Researcher: The target is ribosomal silencing factor RsfS from Staphylococcaceae.

Target sequence: MKSEALLEMMVDACDNKRAEDIMTFDVKDTSSVTDFYVICQGNSDRQVQAIADEIKEQAKEQDIEALVEGYREAKWILCDLNDVIIHVFHRPEREYYNLERLFKNGEHVDTRI

Starting nanobody: QVQLQESGGGLVQPGGSLRLSCAASGFTRIGLFMSWVRQAPGEGREWVSSILVEFGLPYYADSVKGRFTIARDNVKNTLYLLMDSLKSDDTAVYYCARSAHPTLLDSFAYWGQGTQVTVSS

Here is the predicted structure of the unmutated complex.
């Protein structure tokens, strides 16, 4: 499937689990790693895990095996779907690492609300 | 399958330098952290250094700051540890690891076999 369609599905997956402050970055022109980054947060370990679970489940329905790291600790879960990479943070970790500042040259696309 | 293979260990005199390498395979291309962890004989594992893989942001234990440099070659998918000003208490087996957290060793999911570093006159 096209990476833009995968992005939309993954944003919907995050929203279905009430992820907060969902930000998207188009990095096709500035990164050799992926086409899009998504950064979002949950307010508890369980919500962060639930967001990652939904991402993995919806990716599997499209025959995409998400590579997931950090699930058990649930402070910062990375979900790698190749064309889209999702960072799911517990709120304090998002504030501490502030990864979105590293995407200055990528386009910010807010697809929620 | 993720596989990690360390190399570059050896015997060196105090004040000397070594470069350790960790060849990584079986990754699609990204993870949160790659790390160096060491274990001296009869001791527990000690975190040495980590790099946030995607952005190349390094982190160091206080015991090695200013002496060790972690670096990654994204093209070769290889992690390095440049060790300068080596001391006898740096003697250990050095492991490469991949992890979800920079310093929580229990979070480290993938480990190499280790390479021996011995600092002695």
């Amino acid at each position: 499937m096209k990476s833009e369609a995968l992005l939309e599905m993954m944003v919907d997956a995050c929203d279905n689990k009430r992820a907060e402050d969902i930000m998207t970055f188009d990095v096709k022109d500035t990164s050799s790693v992926t086409d899009f980054y998504v950064i979002c947060q949950g307010n508890s370990d369980r919500q962060v895990q639930a967001i990652a679970d939904e991402i993995k489940e919806q990716a599997k329905e499209q025959d995409i095996e998400a590579l997931v790291e950090g699930y058990r600790e649930a402070k910062w879960i990375l979900c790698d779907l190749n064309d889209v990479i999702i960072h799911v943070f517990h709120r304090p970790e998002r504030e501490y690492y502030n990864l979105e500042r590293l995407f200055k040259n990528g386009e910010h696309v807010d697809t929620r609300i | 399958q993720v596989q990690l293979q360390e190399s570059g260990g050896g015997l060196v005199q105090p004040g000397g330098s070594l470069r350790l390498s960790c060849a990584a395979s079986g990754f699609t291309r990204i993870g949160l952290f790659m790390s160096w962890v060491r274990q001296a004989p009869g001791e527990g594992r000690e975190w040495v250094s980590s790099i946030l893989v995607e952005f190349g942001l390094p982190y160091y234990a206080d015991s090695v700051k200013g002496r060790f440099t972690i670096a990654r070659d994204n093209v070769k998918n290889t992690l390095y540890l440049l060790m300068d000003s080596l001391k006898s208490d740096d003697t250990a087996v050095y492991y490469c690891a991949r992890s979800a957290h920079p310093t929580l060793l229990d979070s480290f999911a993938y480990w190499g076999q280790g390479t021996q570093v011995t600092v002695s006159s």

Every structure here, like every gain, loss or lack of effect, is computed rather than measured.

What happens with I30R/F33E/F55V, numbering sequentially along each chain?

Modeller: In the binder's CDR1, I30 rests against target D80 and I85, and F33 against target W76. F55 in CDR2 meets target L99, L102 and F103. The mutant is disfavored by the calculation and has no reliable pose. Charging two nonpolar side chains and shrinking a third probably costs hydrophobic contact, and the starting design remains the parent.

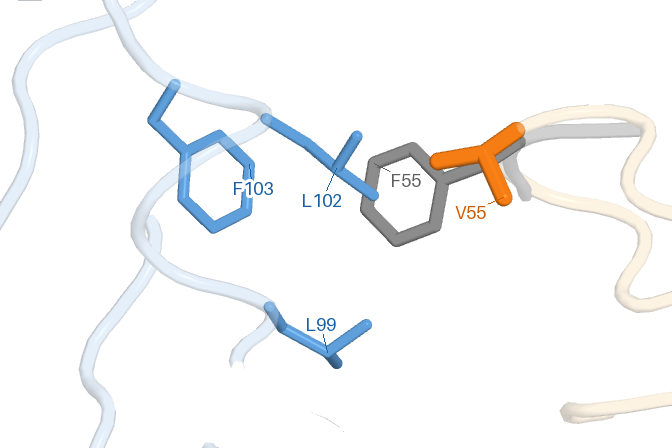
F55V overlaid on the parent's pose near target L99, L102 and F103, with the old side chain gray, the new one orange and target residues blue. Each close-up shows one of several predicted models, with close polar atoms joined by dashes; the discussion ignores those that don't recur across predictions.

Researcher: What about R29V/L52W?

Modeller: R29 in CDR1 forms a salt bridge with target D80 and hydrogen bonds with V33 and N82, while L52 in CDR2 touches target W76. This pair is computed to be unfavorable. Its placement is uncertain, but valine cannot replace arginine's polar bonds, and tryptophan may be too bulky.

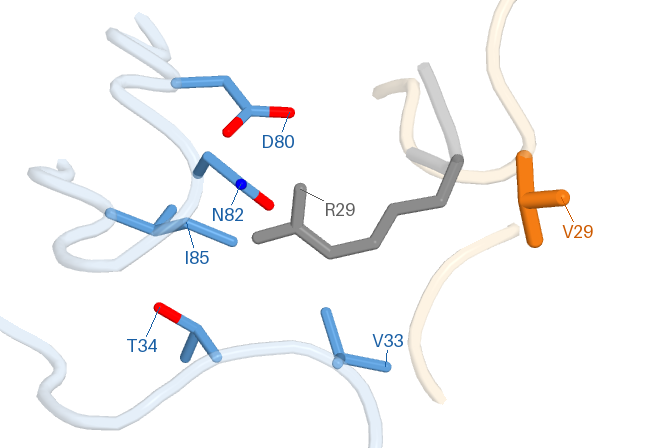
R29V with target V33, D80 and N82.

Researcher: And R29I/L32H/D106E?

Modeller: Besides R29, this changes binder L32, which lies against target W76 and L78 and bonds to E69 through its backbone, and D106 in CDR3, whose backbone bonds to target R72. The combination is predicted to be deleterious. No dependable pose emerges, though losing arginine and putting polar histidine on a nonpolar surface are plausible causes.

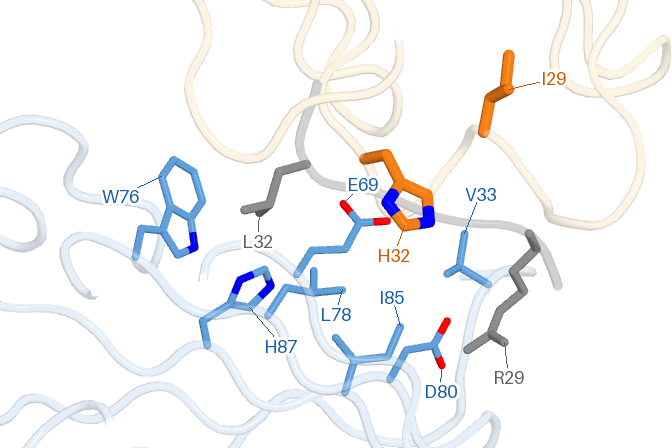
R29I and L32H overlaid on the parent's pose near target E69, W76, L78 and D80.

Researcher: How does I30H/E54I fare?

Modeller: Binder I30 contacts target D80 and I85, and E54 in CDR2 hydrogen-bonds to target Y37 and H87. The calculation disfavors the mutant and leaves its contacts unresolved. Isoleucine cannot make glutamate's side-chain bonds, but the histidine could also be responsible.

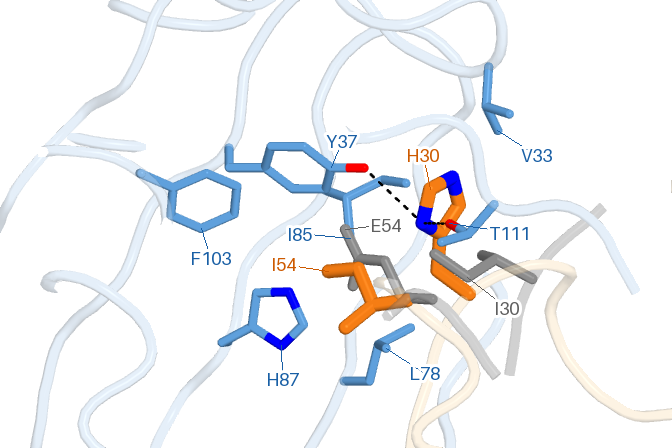
I30H and E54I with target Y37, I85 and H87.

Researcher: What does E54I/D106R do?

Modeller: It alters the binder's partners for target Y37, H87 and R72, and is computed to be unfavorable, with no trustworthy pose. The new arginine might repel target R72. E54I is again accompanied by another mutation, so its own effect is unknown.

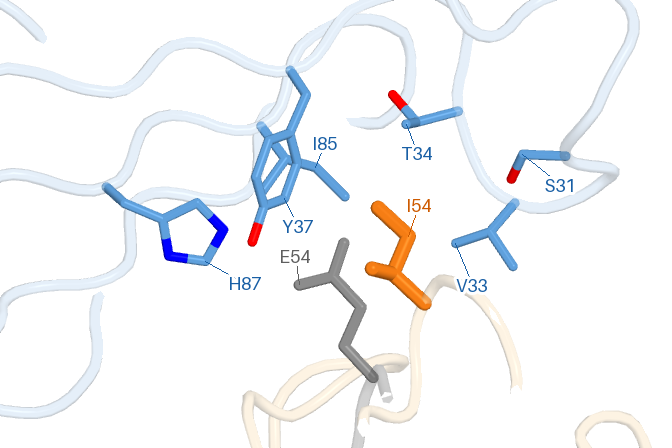
E54I with target V33, Y37 and H87.

Researcher: How about G31K/L57M/P102A?

Modeller: These residues, one from each CDR, only graze target E69, L102 and Y97, respectively. The change is predicted to be neutral, so the parent stays. Binder M57 and A102 settle against target L102 and Y97, K31 makes only glancing contacts, and R29 loses a hydrogen bond to target N82. Small gains and losses may cancel.

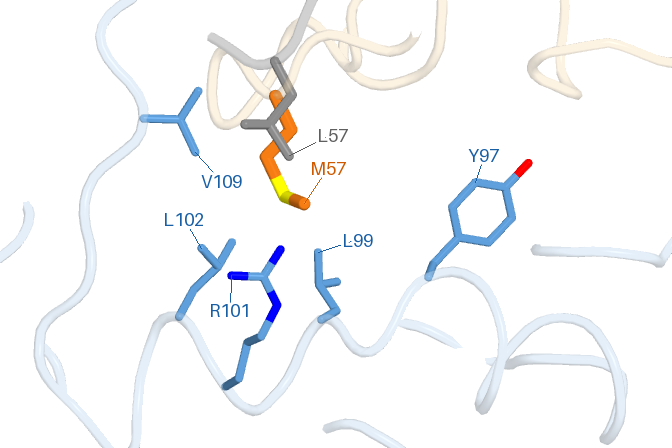
L57M with target Y97, L99 and L102.

Researcher: What comes of L32M/V53L?

Modeller: Binder L32 sits on target W76 and L78 with a backbone bond to E69, while V53 in CDR2 has no consistent partner. The mutant is favored by the calculation and becomes the parent. M32 keeps leucine's contacts, L53 still lacks a steady one, and binder H101 gains a hydrogen bond to target E93. Flexible methionine may let the loops settle differently, but the local contacts do not explain the gain.

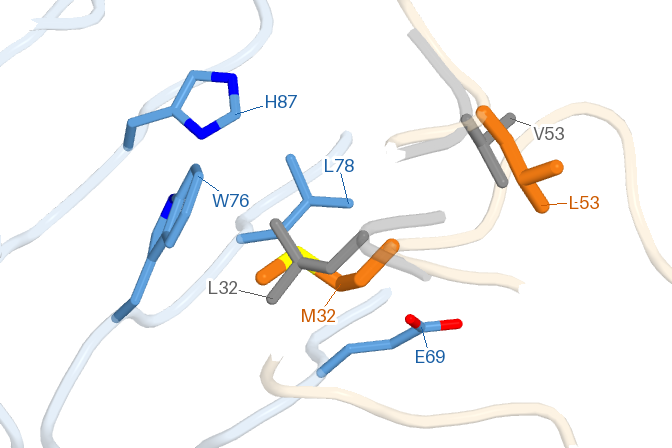
L32M and V53L with target E69, W76 and L78.

Researcher: From that parent, what about E54R/A100S?

Modeller: Binder E54 touches and hydrogen-bonds to target Y37, and A100 in CDR3 contacts target E69. This is predicted to be deleterious and is not kept. R54 forms a salt bridge with target D80 and a backbone bond with T111, while S100 bonds to target E73. However, R54 also approaches the target's positive R112, and binder R29 loses its bond to the backbone of target N82. Those costs may outweigh the additions.

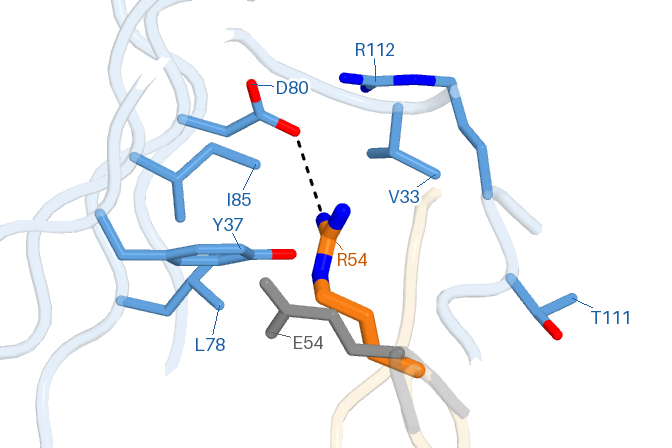
E54R with target Y37, D80, T111 and R112.

Researcher: And R29L/M32K?

Modeller: Binder R29 engages target V33, D80 and N82, and binder M32 covers target W76 and L78. The pair is computed to be unfavorable. K32 retains that packing and bonds to the target backbone at E69 and W76, but L29 merely brushes D80. Losing arginine's polar network seems the likelier cause.

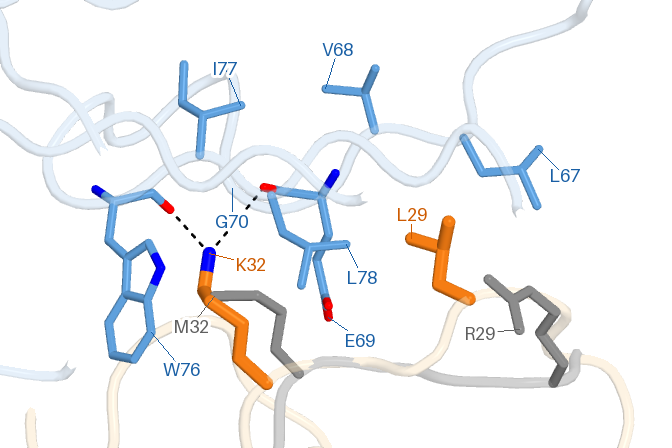
M32K and R29L with target L67, E69, W76 and L78.

Researcher: What is predicted for L57D/P102G?

Modeller: In this parent, binder L57 leans on target L102, and binder P102 on target W76 and Y97. The calculation strongly disfavors the mutant and cannot place it reliably. Aspartate would put a charge beside a nonpolar side chain, while glycine removes proline's ring and may loosen CDR3.

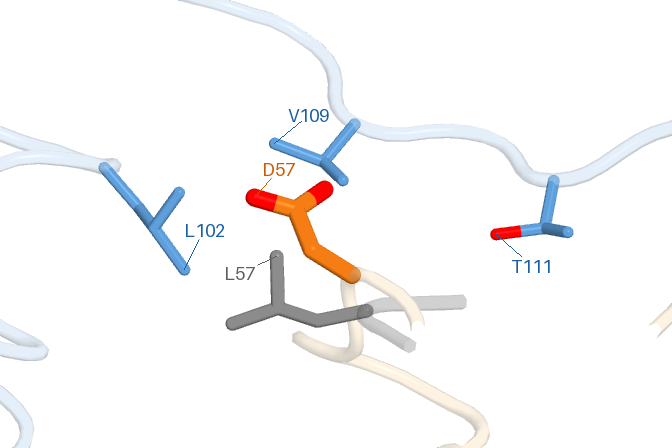
L57D overlaid on the parent's pose near target L102, V109 and T111.

Researcher: How does I30L/F55D compare?

Modeller: Binder I30 touches target L78 and D80, and F55 nestles among target Y37, L99, L102 and F103. The result is computed to be highly unfavorable. Without a credible pose, the main suspect is a carboxylate in that hydrophobic patch, since I30L is conservative.

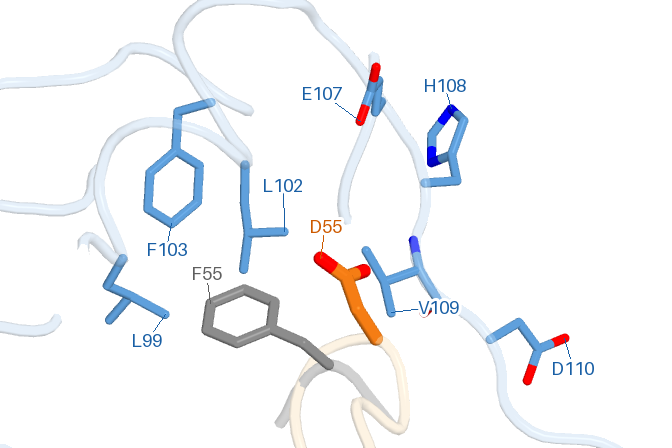
F55D overlaid on the parent's pose near target L99, L102 and F103.

Researcher: What about T28W/A100I?

Modeller: T28 in CDR1 has no lasting contact here, while binder A100 lies against target E69. These mutations are predicted to be severely deleterious, with the binding arrangement unresolved. Both add bulk, and branched isoleucine may not fit beside E69.

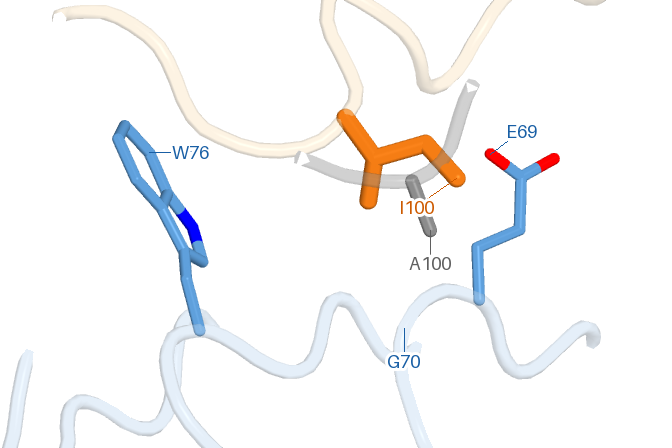
A100I with target E69, G70 and W76.

Researcher: And I30P/M32L/L57I?

Modeller: Binder I30 meets target L78 and D80, M32 meets target W76 and L78, and L57 meets target L102. The effect is computed to be neutral, and the parent stands. P30 shifts to target V33, while L32 and I57 keep their predecessors' partners. These sites appear to tolerate some nonpolar alternatives, so methionine at 32 may not be essential.

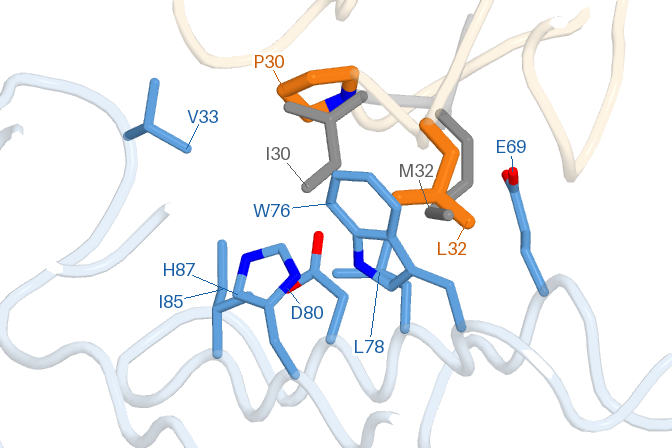
M32L and I30P with target V33, W76, L78 and D80.

Researcher: What happens with G31S/E54R/A100S?

Modeller: Binder G31 skims target E69 and L78, E54 bonds to target Y37, and A100 touches target E69. This mutant is strongly favored by the calculation and becomes the parent. R54 lies along target V33, D110 and I113 and hydrogen-bonds with T111, partly backbone to backbone. S100 adds a bond to target E73, and binder F27 and L53 reach target I113.

Only G31S separates this from the disfavored E54R/A100S, so it matters in this combination. Because S31 scarcely touches I113, it probably acts indirectly, perhaps shaping CDR1 so that R54 can follow the target's C-terminal tail while avoiding R112.

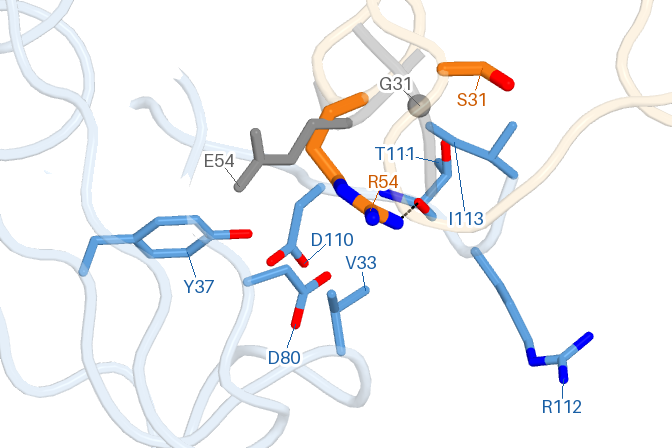
E54R and G31S with target V33, D110, T111, R112 and I113.

Researcher: On that background, what does F27L/Y59F do?

Modeller: F27 in CDR1 contacts target I113, and Y59 in CDR2 contacts target Y97. The pair is predicted to be beneficial and is carried forward. F59 stays against Y97, L27 only brushes I113, and binder R98 regains the salt bridge to target E69 seen in the starting design. That bridge may contribute, though neither mutation can be credited alone.

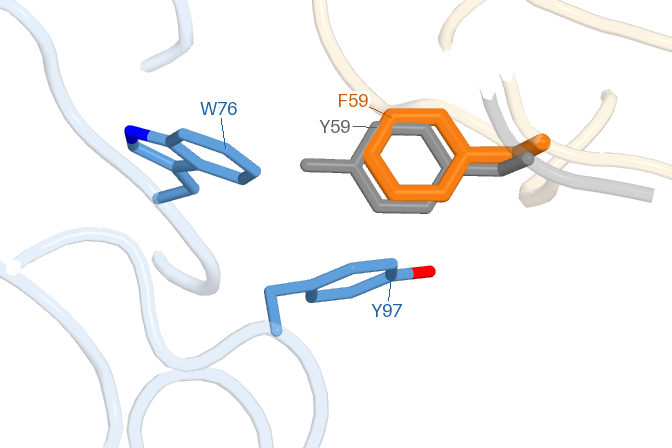
Y59F with target W76 and Y97.

Researcher: How about F55L/L104I/S107Y?

Modeller: Binder F55 contacts target Y37, L99, L102, F103 and D110. In CDR3, L104 has no regular partner and S107 touches target E73. The mutant is computed to be very unfavorable. Y107 adds contact with target K75, but L55 loses target L102 and D110, and binder R29 loses hydrogen bonds to target V33 and N82. Leucine may fill the hydrophobic patch less well than an aromatic ring.

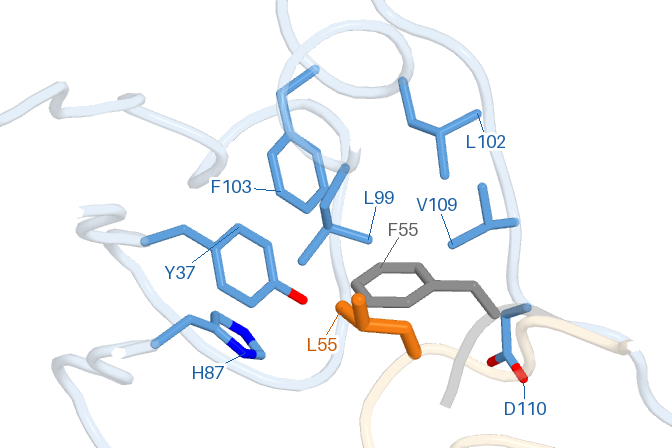
F55L with target Y37, L99, L102, F103 and D110.

Researcher: And R54S/F59R/D106L?

Modeller: Binder R54 runs along the target's tail, F59 rests on target Y97, and the D106 backbone bonds to target R72. The calculation heavily disfavors this set. S54 and L106 only graze target H108 and E73, respectively, R59 moves to target Y96, and binder P102 leaves target W76. Serine is probably too short to hold the tail, although all three mutations may contribute.

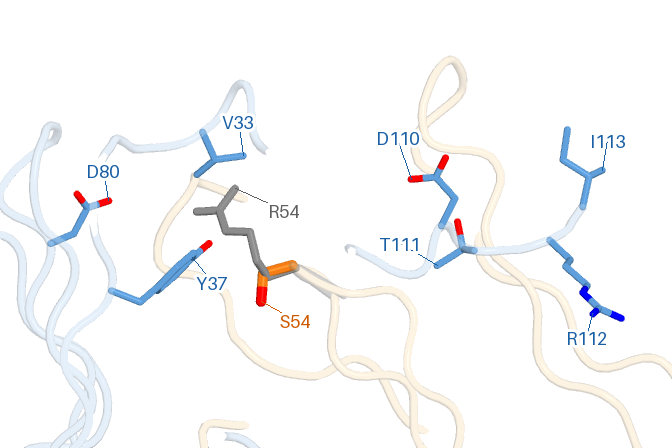
R54S with target V33, D110, T111 and I113.

Researcher: Which design is best overall?

Modeller: The one carrying F27L/G31S/L32M/V53L/E54R/Y59F/A100S. The calculation strongly favors it over the start and models its interface with confidence.

Final sequence: QVQLQESGGGLVQPGGSLRLSCAASGLTRISMFMSWVRQAPGEGREWVSSILLRFGLPFYADSVKGRFTIARDNVKNTLYLLMDSLKSDDTAVYYCARSSHPTLLDSFAYWGQGTQVTVSS

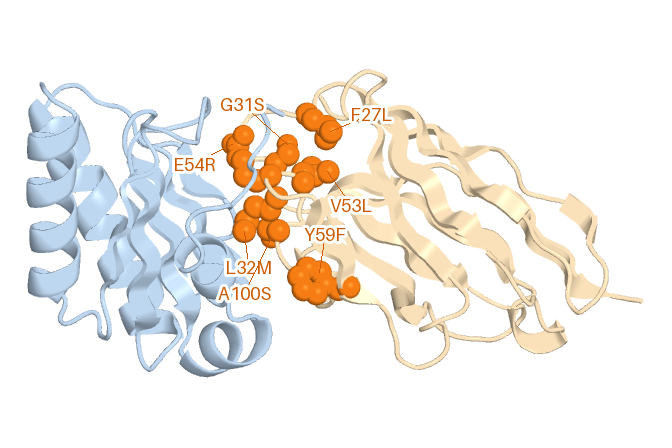
The final complex, with the target pale blue, the binder pale orange and side chains that differ from the start as orange spheres.

Researcher: What does this target want from a binder?

Modeller: The predictions favor nonpolar cover for two surfaces. Binder I30, M32, F33, L52 and P102 gather around target W76 and L78, with some latitude among nonpolar residues at 30 and 32. Aromatic F55 fills the target patch of Y37, L99, L102 and F103, with F59 nearby on target Y97.

Around these, they favor polar anchors: arginine at binder 29 for target D80 and N82, R98 for target E69, and a small serine at 100 for target E73. Binder H101 and the D106 backbone add bonds to target E93 and R72. Arginine at 54 suits the target's tail, but is favored here only with S31.

Mutants that replace R29, shrink or charge F55, put charge on the nonpolar contacts or add a bulky residue at 100 are all disfavored. Each carries other mutations too, so these are patterns to avoid rather than isolated effects.